# Side-chain variants of a minibinder against adenosylcobinamide kinase

The target was bacterial adenosylcobinamide kinase, an enzyme of cobalamin biosynthesis. Its site combined an acidic loop, a largely hydrophobic stretch with accessible backbone groups, and a patch built around a tyrosine and a lysine. All structures, and all verdicts on whether a mutation strengthened, weakened or maintained binding, came from computation rather than experiment.

Target sequence: MAVAKNQVTLVLGPANSGKSEWAEKLAKQSNHPVTYVATAIADPNDPGWQKKLQKHASRRPTSWQTQEIPTALAEFIAQGTAQDCLLIDSLGTWVANLLVETEAEWEVTLTHFLDTLQQTSSQVILVGEETGWGVIPAYKSGRVFRDRLGNLTRQIGENAAEVYLITGGYALPLKAIGYPL

Starting binder sequence: SDDADELMAEFIEALRQAGIPEESIQRIVAALLAVDPEGDEPGEEAVAVFKDIMRANGFSSDNLDSEPGRTYWWLAIIALNIIKLLRRRKRRQR

Predicted complex (target, then binder):
């Protein structure tokens, strides 16, 4: 199967699927220095957050840089070069951080992010949560989150070079076995 | 209606469903409503009140892979978004 030449890989999976581990494995295979881009809002005074940081850092090579970019993700990606590999974990947290945006503001943010991904020369690996399989948050904000994340990941996947679904202990290469929409 | 009011109502209901006592919910809400419009940082007094109350009720970031940890994570994100919306409102009313 012919593979698109853009530099974007999307890794999707539900909670606790192993999607971050798969994305890290792909990043380790890169010929470029890796920057791990965390979208979670940092709280250095939260003991649970510190434990999560330590757990995640222990899996990653010590040579990787880490950047905390909770909201300005497109702007950060735009600063990258062809000599960069960016591992972004996760799109779900990024979307959640921006729930304050109106629908009009989100459309601008979404369009800007997608344009930035199309223009980037960096290798970009994106981790996204798969939320549409029968678990719907009980309130409006959860439905907005689900719908925004689903639409975002669909549009990324349309143009990504690779899309993986992580489920059942396997990484499924969707571009190789699926049909594009 | 104002997006802050809608999100606050959802937040309060989610806290009730998690079993947080009404007096504790009222303390969290009061702290959120008191946020300084000139603040831009997470970790403000309102977030500290939220964290203390959630921990006292068995919800914390100690194990984010657990059901109580995932509940804490979502509610924390909603609280931060409420803070952003309330700051927008207060700045407009200046």
């Amino acid at each position: 199967m012919a593979v698109a030449k853009n530099q974007v890989t999307l890794v999707l999976g539900p909670a606790n699927s192993g999607k971050s581990e798969w994305a890290e494995k792909l990043a380790k295979q890169s010929n470029h220095p890796v920057t791990y881009v965390a979208t979670a809002i940092a709280d250095p005074n939260d003991p649970g957050w510190q434990k999560k940081l330590q757990k995640h850092a222990s899996r990653r090579p010590t040579s990787w840089q880490t950047q905390e970019i909770p909201t300005a993700l497109a702007e950060f990606i735009a600063q990258g070069t062809a000599q960069d590999c960016l591992l972004i974990d996760s799109l779900g947290t990024w979307v959640a951080n921006l729930l304050v945006e109106t629908e009009a503001e989100w459309e601008v943010t979404l369009t800007h992010f997608l344009d930035t991904l199309q223009q980037t020369s960096s290798q970009v690996i994106l981790v996204g949560e798969e939320t549409g399989w029968g678990v719907i948050p009980a309130y409006k904000s959860g439905r907005v989150f689900r719908d925004r994340l689903g639409n975002l990941t669909r549009q990324i996947g349309e143009n990504a070079a690779e899309v993986y679904l992580i489920t059942g202990g396997y990484a499924l290469p969707l571009k190789a076995i699926g049909y594009p929409l | 209606s104002d997006d802050a009011d809608e999100l606050m109502a959802e937040f309060i209901e989610a806290l009730r469903q998690a079993g947080i006592p009404e007096e504790s919910i009222q303390r969290i809400v009061a702290a959120l409503l008191a946020v300084d419009p000139e603040g831009d940082e997470p970790g403000e007094e309102a977030v500290a009140v939220f964290k203390d109350i959630m921990r006292a009720n068995g919800f914390s970031s100690d194990n984010l892979d657990s059901e109580p940890g995932r509940t804490y994570w979502w509610l924390a994100i909603i609280a931060l978004n409420i803070i952003k919306l309330l700051r927008r409102r207060k700045r407009r009313q200046r």

The 94-residue binder began with its helix 4 lying along target T93, A96, L99 and V100, and its helix 1 against target Y139, K140 and S141. Helix 3 and the following loop reached target D43 and D46 in the acidic loop. Each candidate was made from, and compared with, the reference, meaning the best design up to that point.

## 1. L64->Y + I77->N

The candidate carrying L64->Y + I77->N was predicted to bind worse than the start. Binder L64, in a loop, had leaned on target K52, while I77 in helix 4 had covered target A96. The new complex could not be modelled reliably. A polar amide probably suited the alanine surface poorly, although the bulkier tyrosine could equally have been responsible.

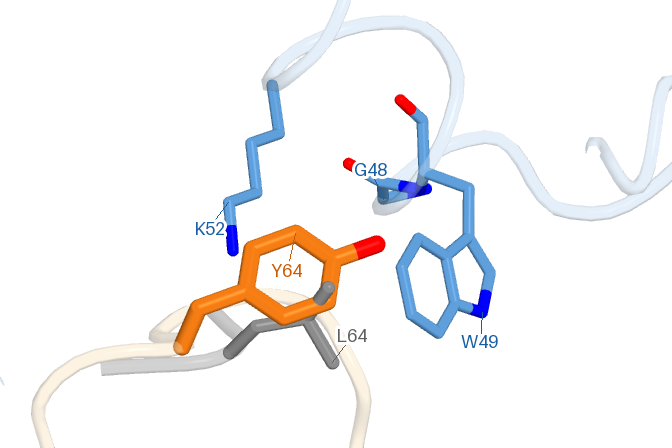
L64->Y beside target G48, W49 and K52, with the old side chain in gray, the new one in orange and target residues in blue. Dashes in these pictures mark polar contacts in a single prediction; the text goes by what most predictions agree on, which may be fewer bonds.

## 2. E6->N + E10->R

In helix 1, E6->N + E10->R was expected to reduce affinity. Binder E6 had formed a salt bridge with target K140, and E10 had nestled against target Y139 through S141, hydrogen-bonding to the serine's side chain and backbone. The candidate's placement was uncertain, but removing both acids and adding a positive charge near a lysine plausibly spoiled the electrostatic match.

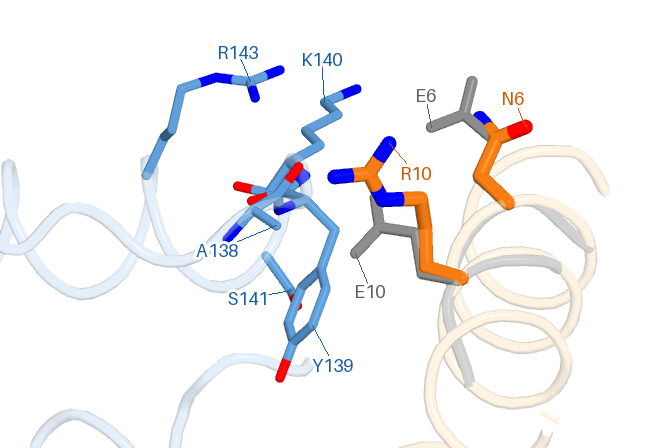
E6->N + E10->R near target Y139, K140 and S141, with the candidate superimposed on the reference pose.

## 3. Y72->R + L85->V

Predicted binding was essentially unchanged by Y72->R + L85->V, both in helix 4, and the pair was not kept. Arginine only grazed target D46, as tyrosine had, and the shorter valine still reached target V100. Elsewhere, binder K51 gained a salt bridge to target D46, while binder L80 lost touch with target I41. These shifts may have been minor or may have cancelled.

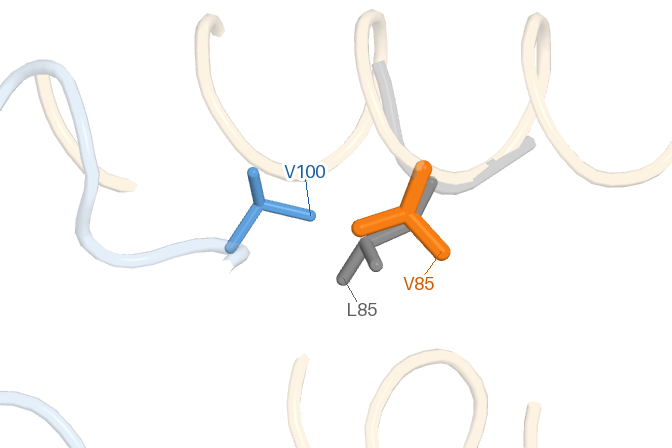
L85->V next to target V100.

## 4. A14->M

A14->M was predicted to bind better, and this candidate became the reference. Both residues met target Y139 from helix 1, but methionine's long, polarizable side chain probably covered the aromatic ring more fully than a methyl group could. Binder S61 also settled against target W49 and hydrogen-bonded to its backbone, whereas binder E10 and L80 lost their packing with target S141 and I41, respectively.

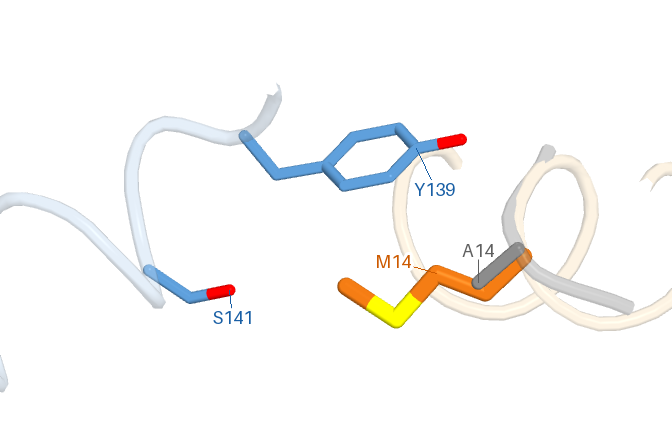
A14->M with target Y139 and S141.

## 5. L7->N + R70->L

L7->N + R70->L produced a large predicted loss. Binder L7 in helix 1 had only brushed target S141, and R70 in helix 4 had been just as marginal at target A15 and N16. Those contacts did not explain the result, and no dependable model of the complex emerged. One possibility was that the leucine supported the binder's own fold.

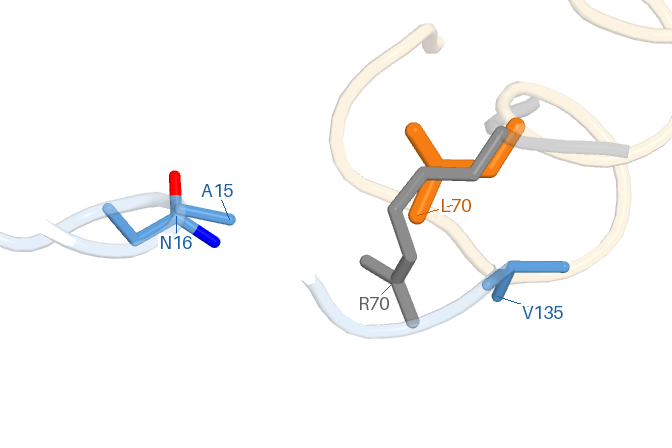
R70->L near target A15, N16 and V135.

## 6. N81->Y

The single mutation N81->Y was expected to reduce affinity sharply. From helix 4, the asparagine had hydrogen-bonded to the backbone of target A96, L99 and V100 while resting against L99. The tyrosine candidate had no well-defined binding mode. A compact amide can both donate and accept hydrogen bonds at close range, and a large ring probably could neither reproduce that geometry nor fit the space.

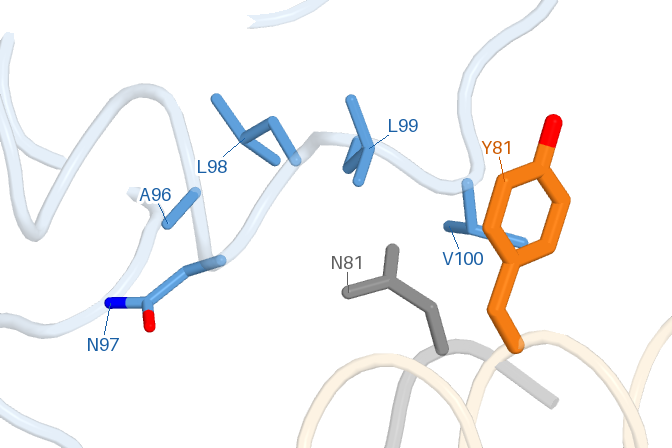
N81->Y alongside the target segment from A96 to V100.

## 7. E10->R

On its own, E10->R was predicted to bind far worse. The helix 1 glutamate had lain against target Y139 and K140, hydrogen-bonding to the backbone of K140 and S141 and to the S141 hydroxyl. No trustworthy pose was obtained with arginine, a positively charged donor that presumably could not replace a carboxylate acceptor. In this reference, the charge reversal was damaging even with binder E6 intact.

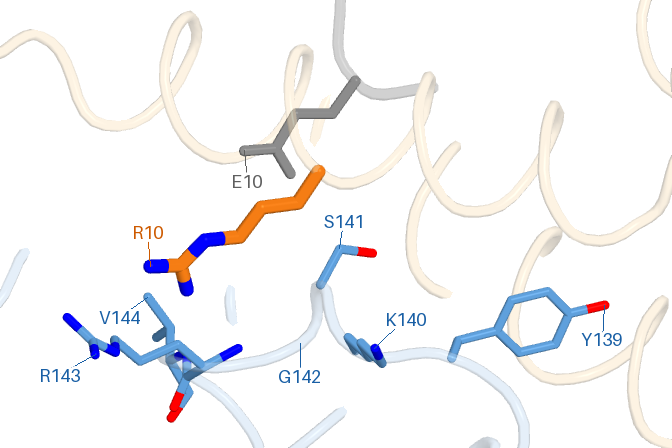
E10->R facing target Y139, K140, S141 and their neighbors.

## 8. S61->P

S61->P was level with the reference by the score and was not carried forward. The loop serine had hydrogen-bonded to target D46 and to the backbone of target W49. Proline gave up those bonds but stayed against the tryptophan, suggesting that they added little net stability, or that a stiffer loop compensated.

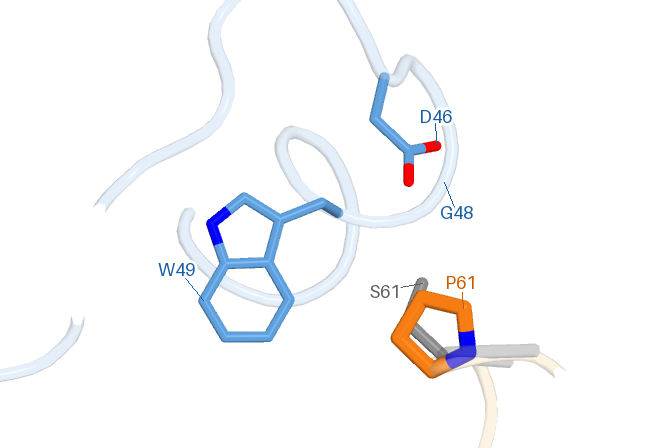
S61->P among target D46, G48 and W49.

## 9. I78->K + K84->R

The helix 4 pair I78->K + K84->R was far inferior by the score. Binder I78 had sat at the fringe of target L99 and S141, while K84 had hydrogen-bonded to the backbone of target N97 and lain across V100. The candidate could not be placed with confidence. A charge in hydrophobic surroundings at 78, or a broader head group at 84, might have been at fault, but neither was tested alone.

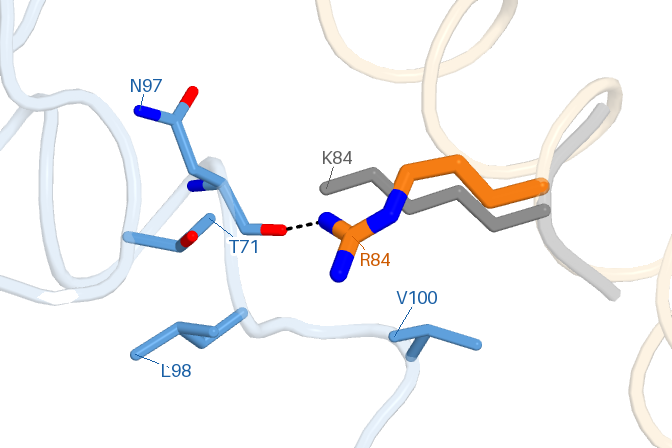
K84->R with target T71, N97, L98 and V100.

## 10. Q17->M

Q17->M made no appreciable difference to predicted binding, so the reference stood. Glutamine and methionine alike only skimmed target Y139. Position 17 lay one turn beyond binder M14 in helix 1, apparently too far from the ring for added hydrophobicity to pay.

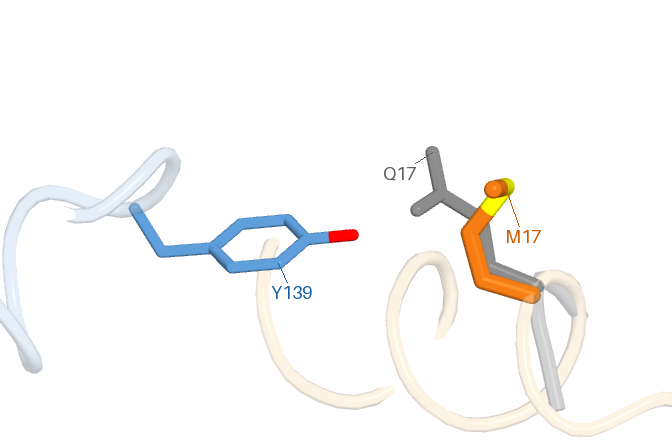
Q17->M and target Y139.

## 11. D3->Q + A76->R

D3->Q + A76->R was expected to enhance affinity greatly, and both mutations joined M14 in the reference. Neither original residue had held a persistent target contact. Q3 in helix 1 now hydrogen-bonded to the backbone of target V100. R76 in helix 4 hydrogen-bonded to the backbone of target I41 and A42 and lay against D43, forming a salt bridge with it.

Binder L80 also regained target I41, while binder W74 lost a contact with target S141. Arginine's reach, charge and donor groups seemed well matched to the acidic loop, but the gain could not be apportioned between the mutations.

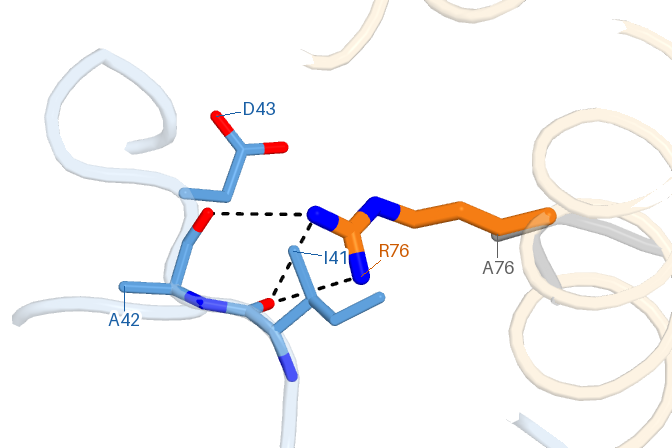
A76->R beside target I41, A42 and D43.

## 12. D65->E

With D65->E, predicted affinity stayed about the same, and aspartate was retained. This loop residue exchanged a contact with target N16 for a salt bridge to target K52. The extra methylene group brought a new partner within reach, but the costs of desolvating the charges and ordering a longer side chain may have offset the attraction.

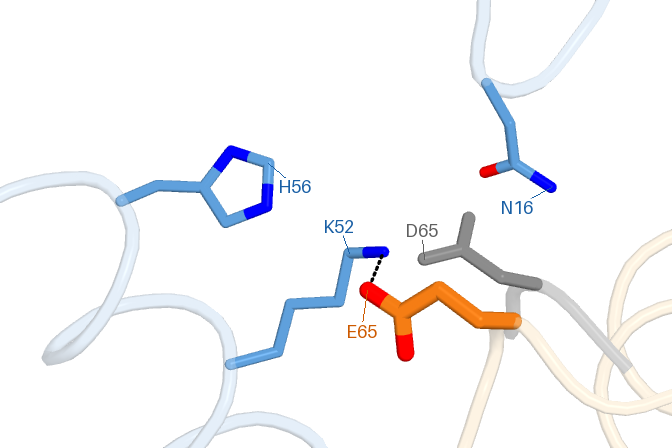
D65->E with target N16, K52 and H56.

## 13. W73->Y + L80->E

A large predicted loss followed W73->Y + L80->E in helix 4. Binder W73 had rested against target W49, whereas tyrosine made only glancing contact with target A40, I41 and T93. E80 still met target I41, but set a carboxylate beside a hydrocarbon side chain. Binder R76 also lost its hydrogen bonds to the backbone of target I41 and A42, so poorer packing at either position may have unsettled the neighboring polar contacts.

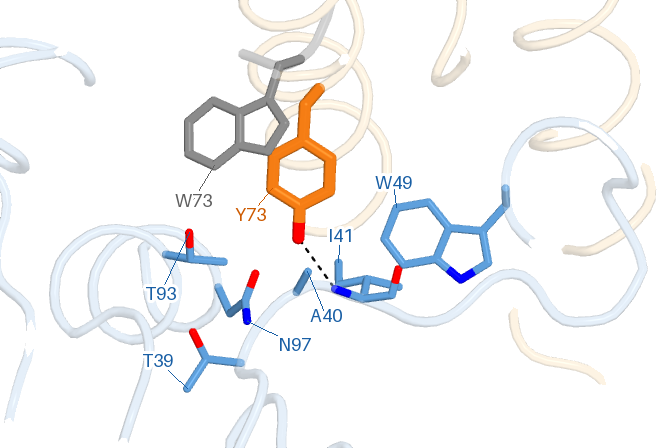
W73->Y amid target A40, I41, W49 and T93.

## 14. W74->F

W74->F was predicted to bind worse. The helix 4 tryptophan had spanned target L99 and F145, but phenylalanine found no lasting partner on the target. The hydrogen bond from binder S61 to the target W49 backbone and the salt bridge from binder R88 to target E105 disappeared too. Aromatic character alone seemed insufficient without the indole's size.

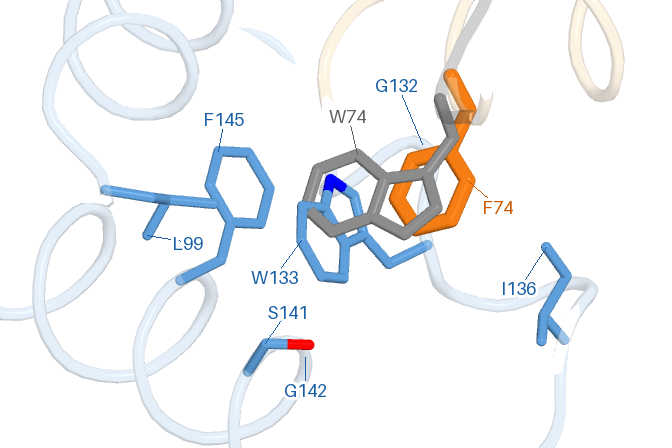
W74->F with target L99, G142, F145 and nearby residues.

## 15. K51->H

K51->H was neutral by the score and was set aside. The helix 3 lysine had formed a salt bridge with target D43 and touched D46, and histidine kept only the latter contact. The lysine's ion pair thus looked dispensable, perhaps because binder R76 also engaged target D43.

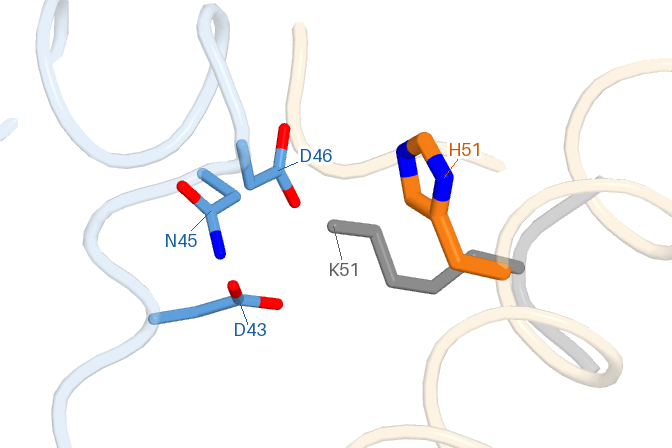
K51->H near target D43, N45 and D46.

## 16. Q3->R

Q3->R left expected affinity much as it was, so glutamine remained. At the start of helix 1, arginine preserved the hydrogen bond to the backbone of target V100 and added a contact with target T102. Either long donor apparently served, with no evident return on the extra contact.

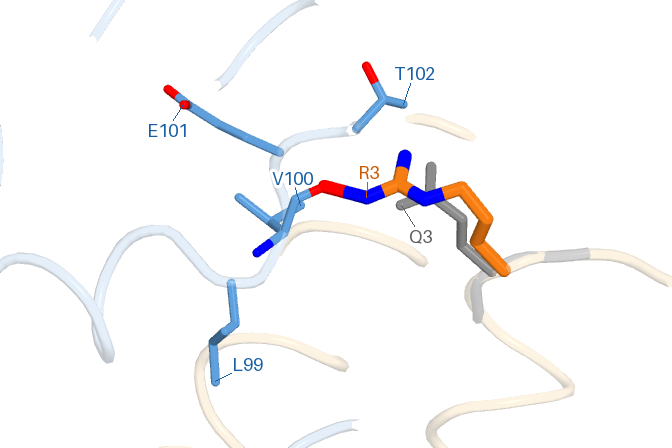
Q3->R along the target loop from L99 to T102.

## 17. K51->R

K51->R gave a predicted gain and entered the reference. Arginine kept the salt bridge to target D43 and the contact with D46, and also reached N45. Binder E44, likewise in helix 3, now touched and hydrogen-bonded to target N45, despite approaching the like-charged D43. Since histidine had shed the salt bridge without penalty, the benefit more likely came from wider engagement of the loop than from charge alone.

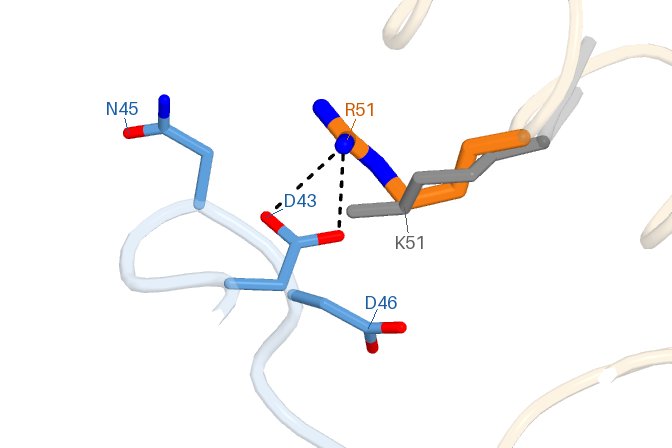
K51->R near target D43, N45 and D46.

## 18. I82->A

I82->A was predicted to bind about as well as the reference and was not adopted. Neither side chain at this helix 4 position engaged the target consistently, which probably explained the tolerance. Binder E10 and W74 picked up packing with target S141 and G142, respectively, while binder R76 lost its packing with target D43.

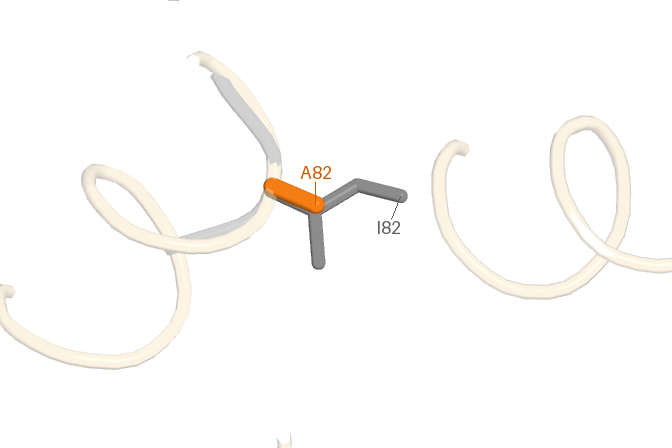
I82->A, with no target residue near enough to be drawn.

## What the predictions favored

The best design overall carried D3->Q + A14->M + K51->R + A76->R. It had a confidently modelled interface and was predicted to bind far better than the start.

Final binder sequence: SDQADELMAEFIEMLRQAGIPEESIQRIVAALLAVDPEGDEPGEEAVAVFRDIMRANGFSSDNLDSEPGRTYWWLRIIALNIIKLLRRRKRRQR

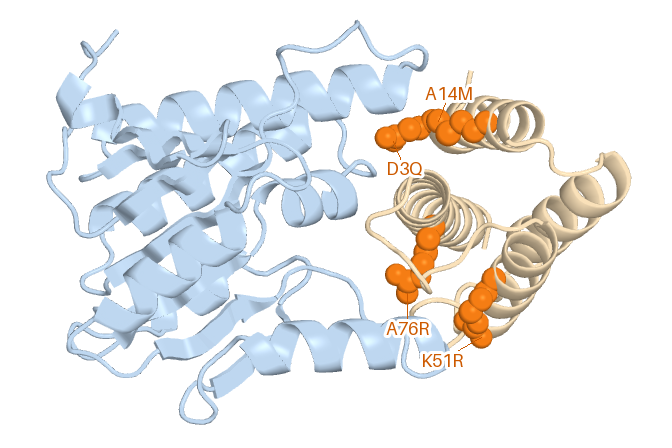
The whole final complex, with the target in pale blue, the binder in pale orange and side chains that differ from the start as orange spheres.

Along binder helix 4, the predictions favored hydrophobic side chains around a compact polar one: tryptophan at 74 against target L99 and F145, and asparagine at 81 bonded to the target backbone. Binder W73, I77, L80 and K84 belonged to the same surface, although they were tested only in paired mutations. In helix 1, the preferred residues were glutamate at 10 for target K140 and S141, and methionine at 14 for target Y139.

At the target's acidic loop, the predictions favored arginine at binder position 51. Arginine at 76 was favored jointly with a long hydrogen-bond donor at 3, which reached the backbone of target V100. Binder positions 17, 61, 65, 72, 82 and 85 tolerated the mutations tried without benefiting.

The clearest things to avoid, by these predictions, were a positive charge at binder position 10, a bulky ring at 81 and a smaller ring at 74. Paired mutations also argued, less directly, against polar or charged replacements for binder L7, I77, I78 and L80.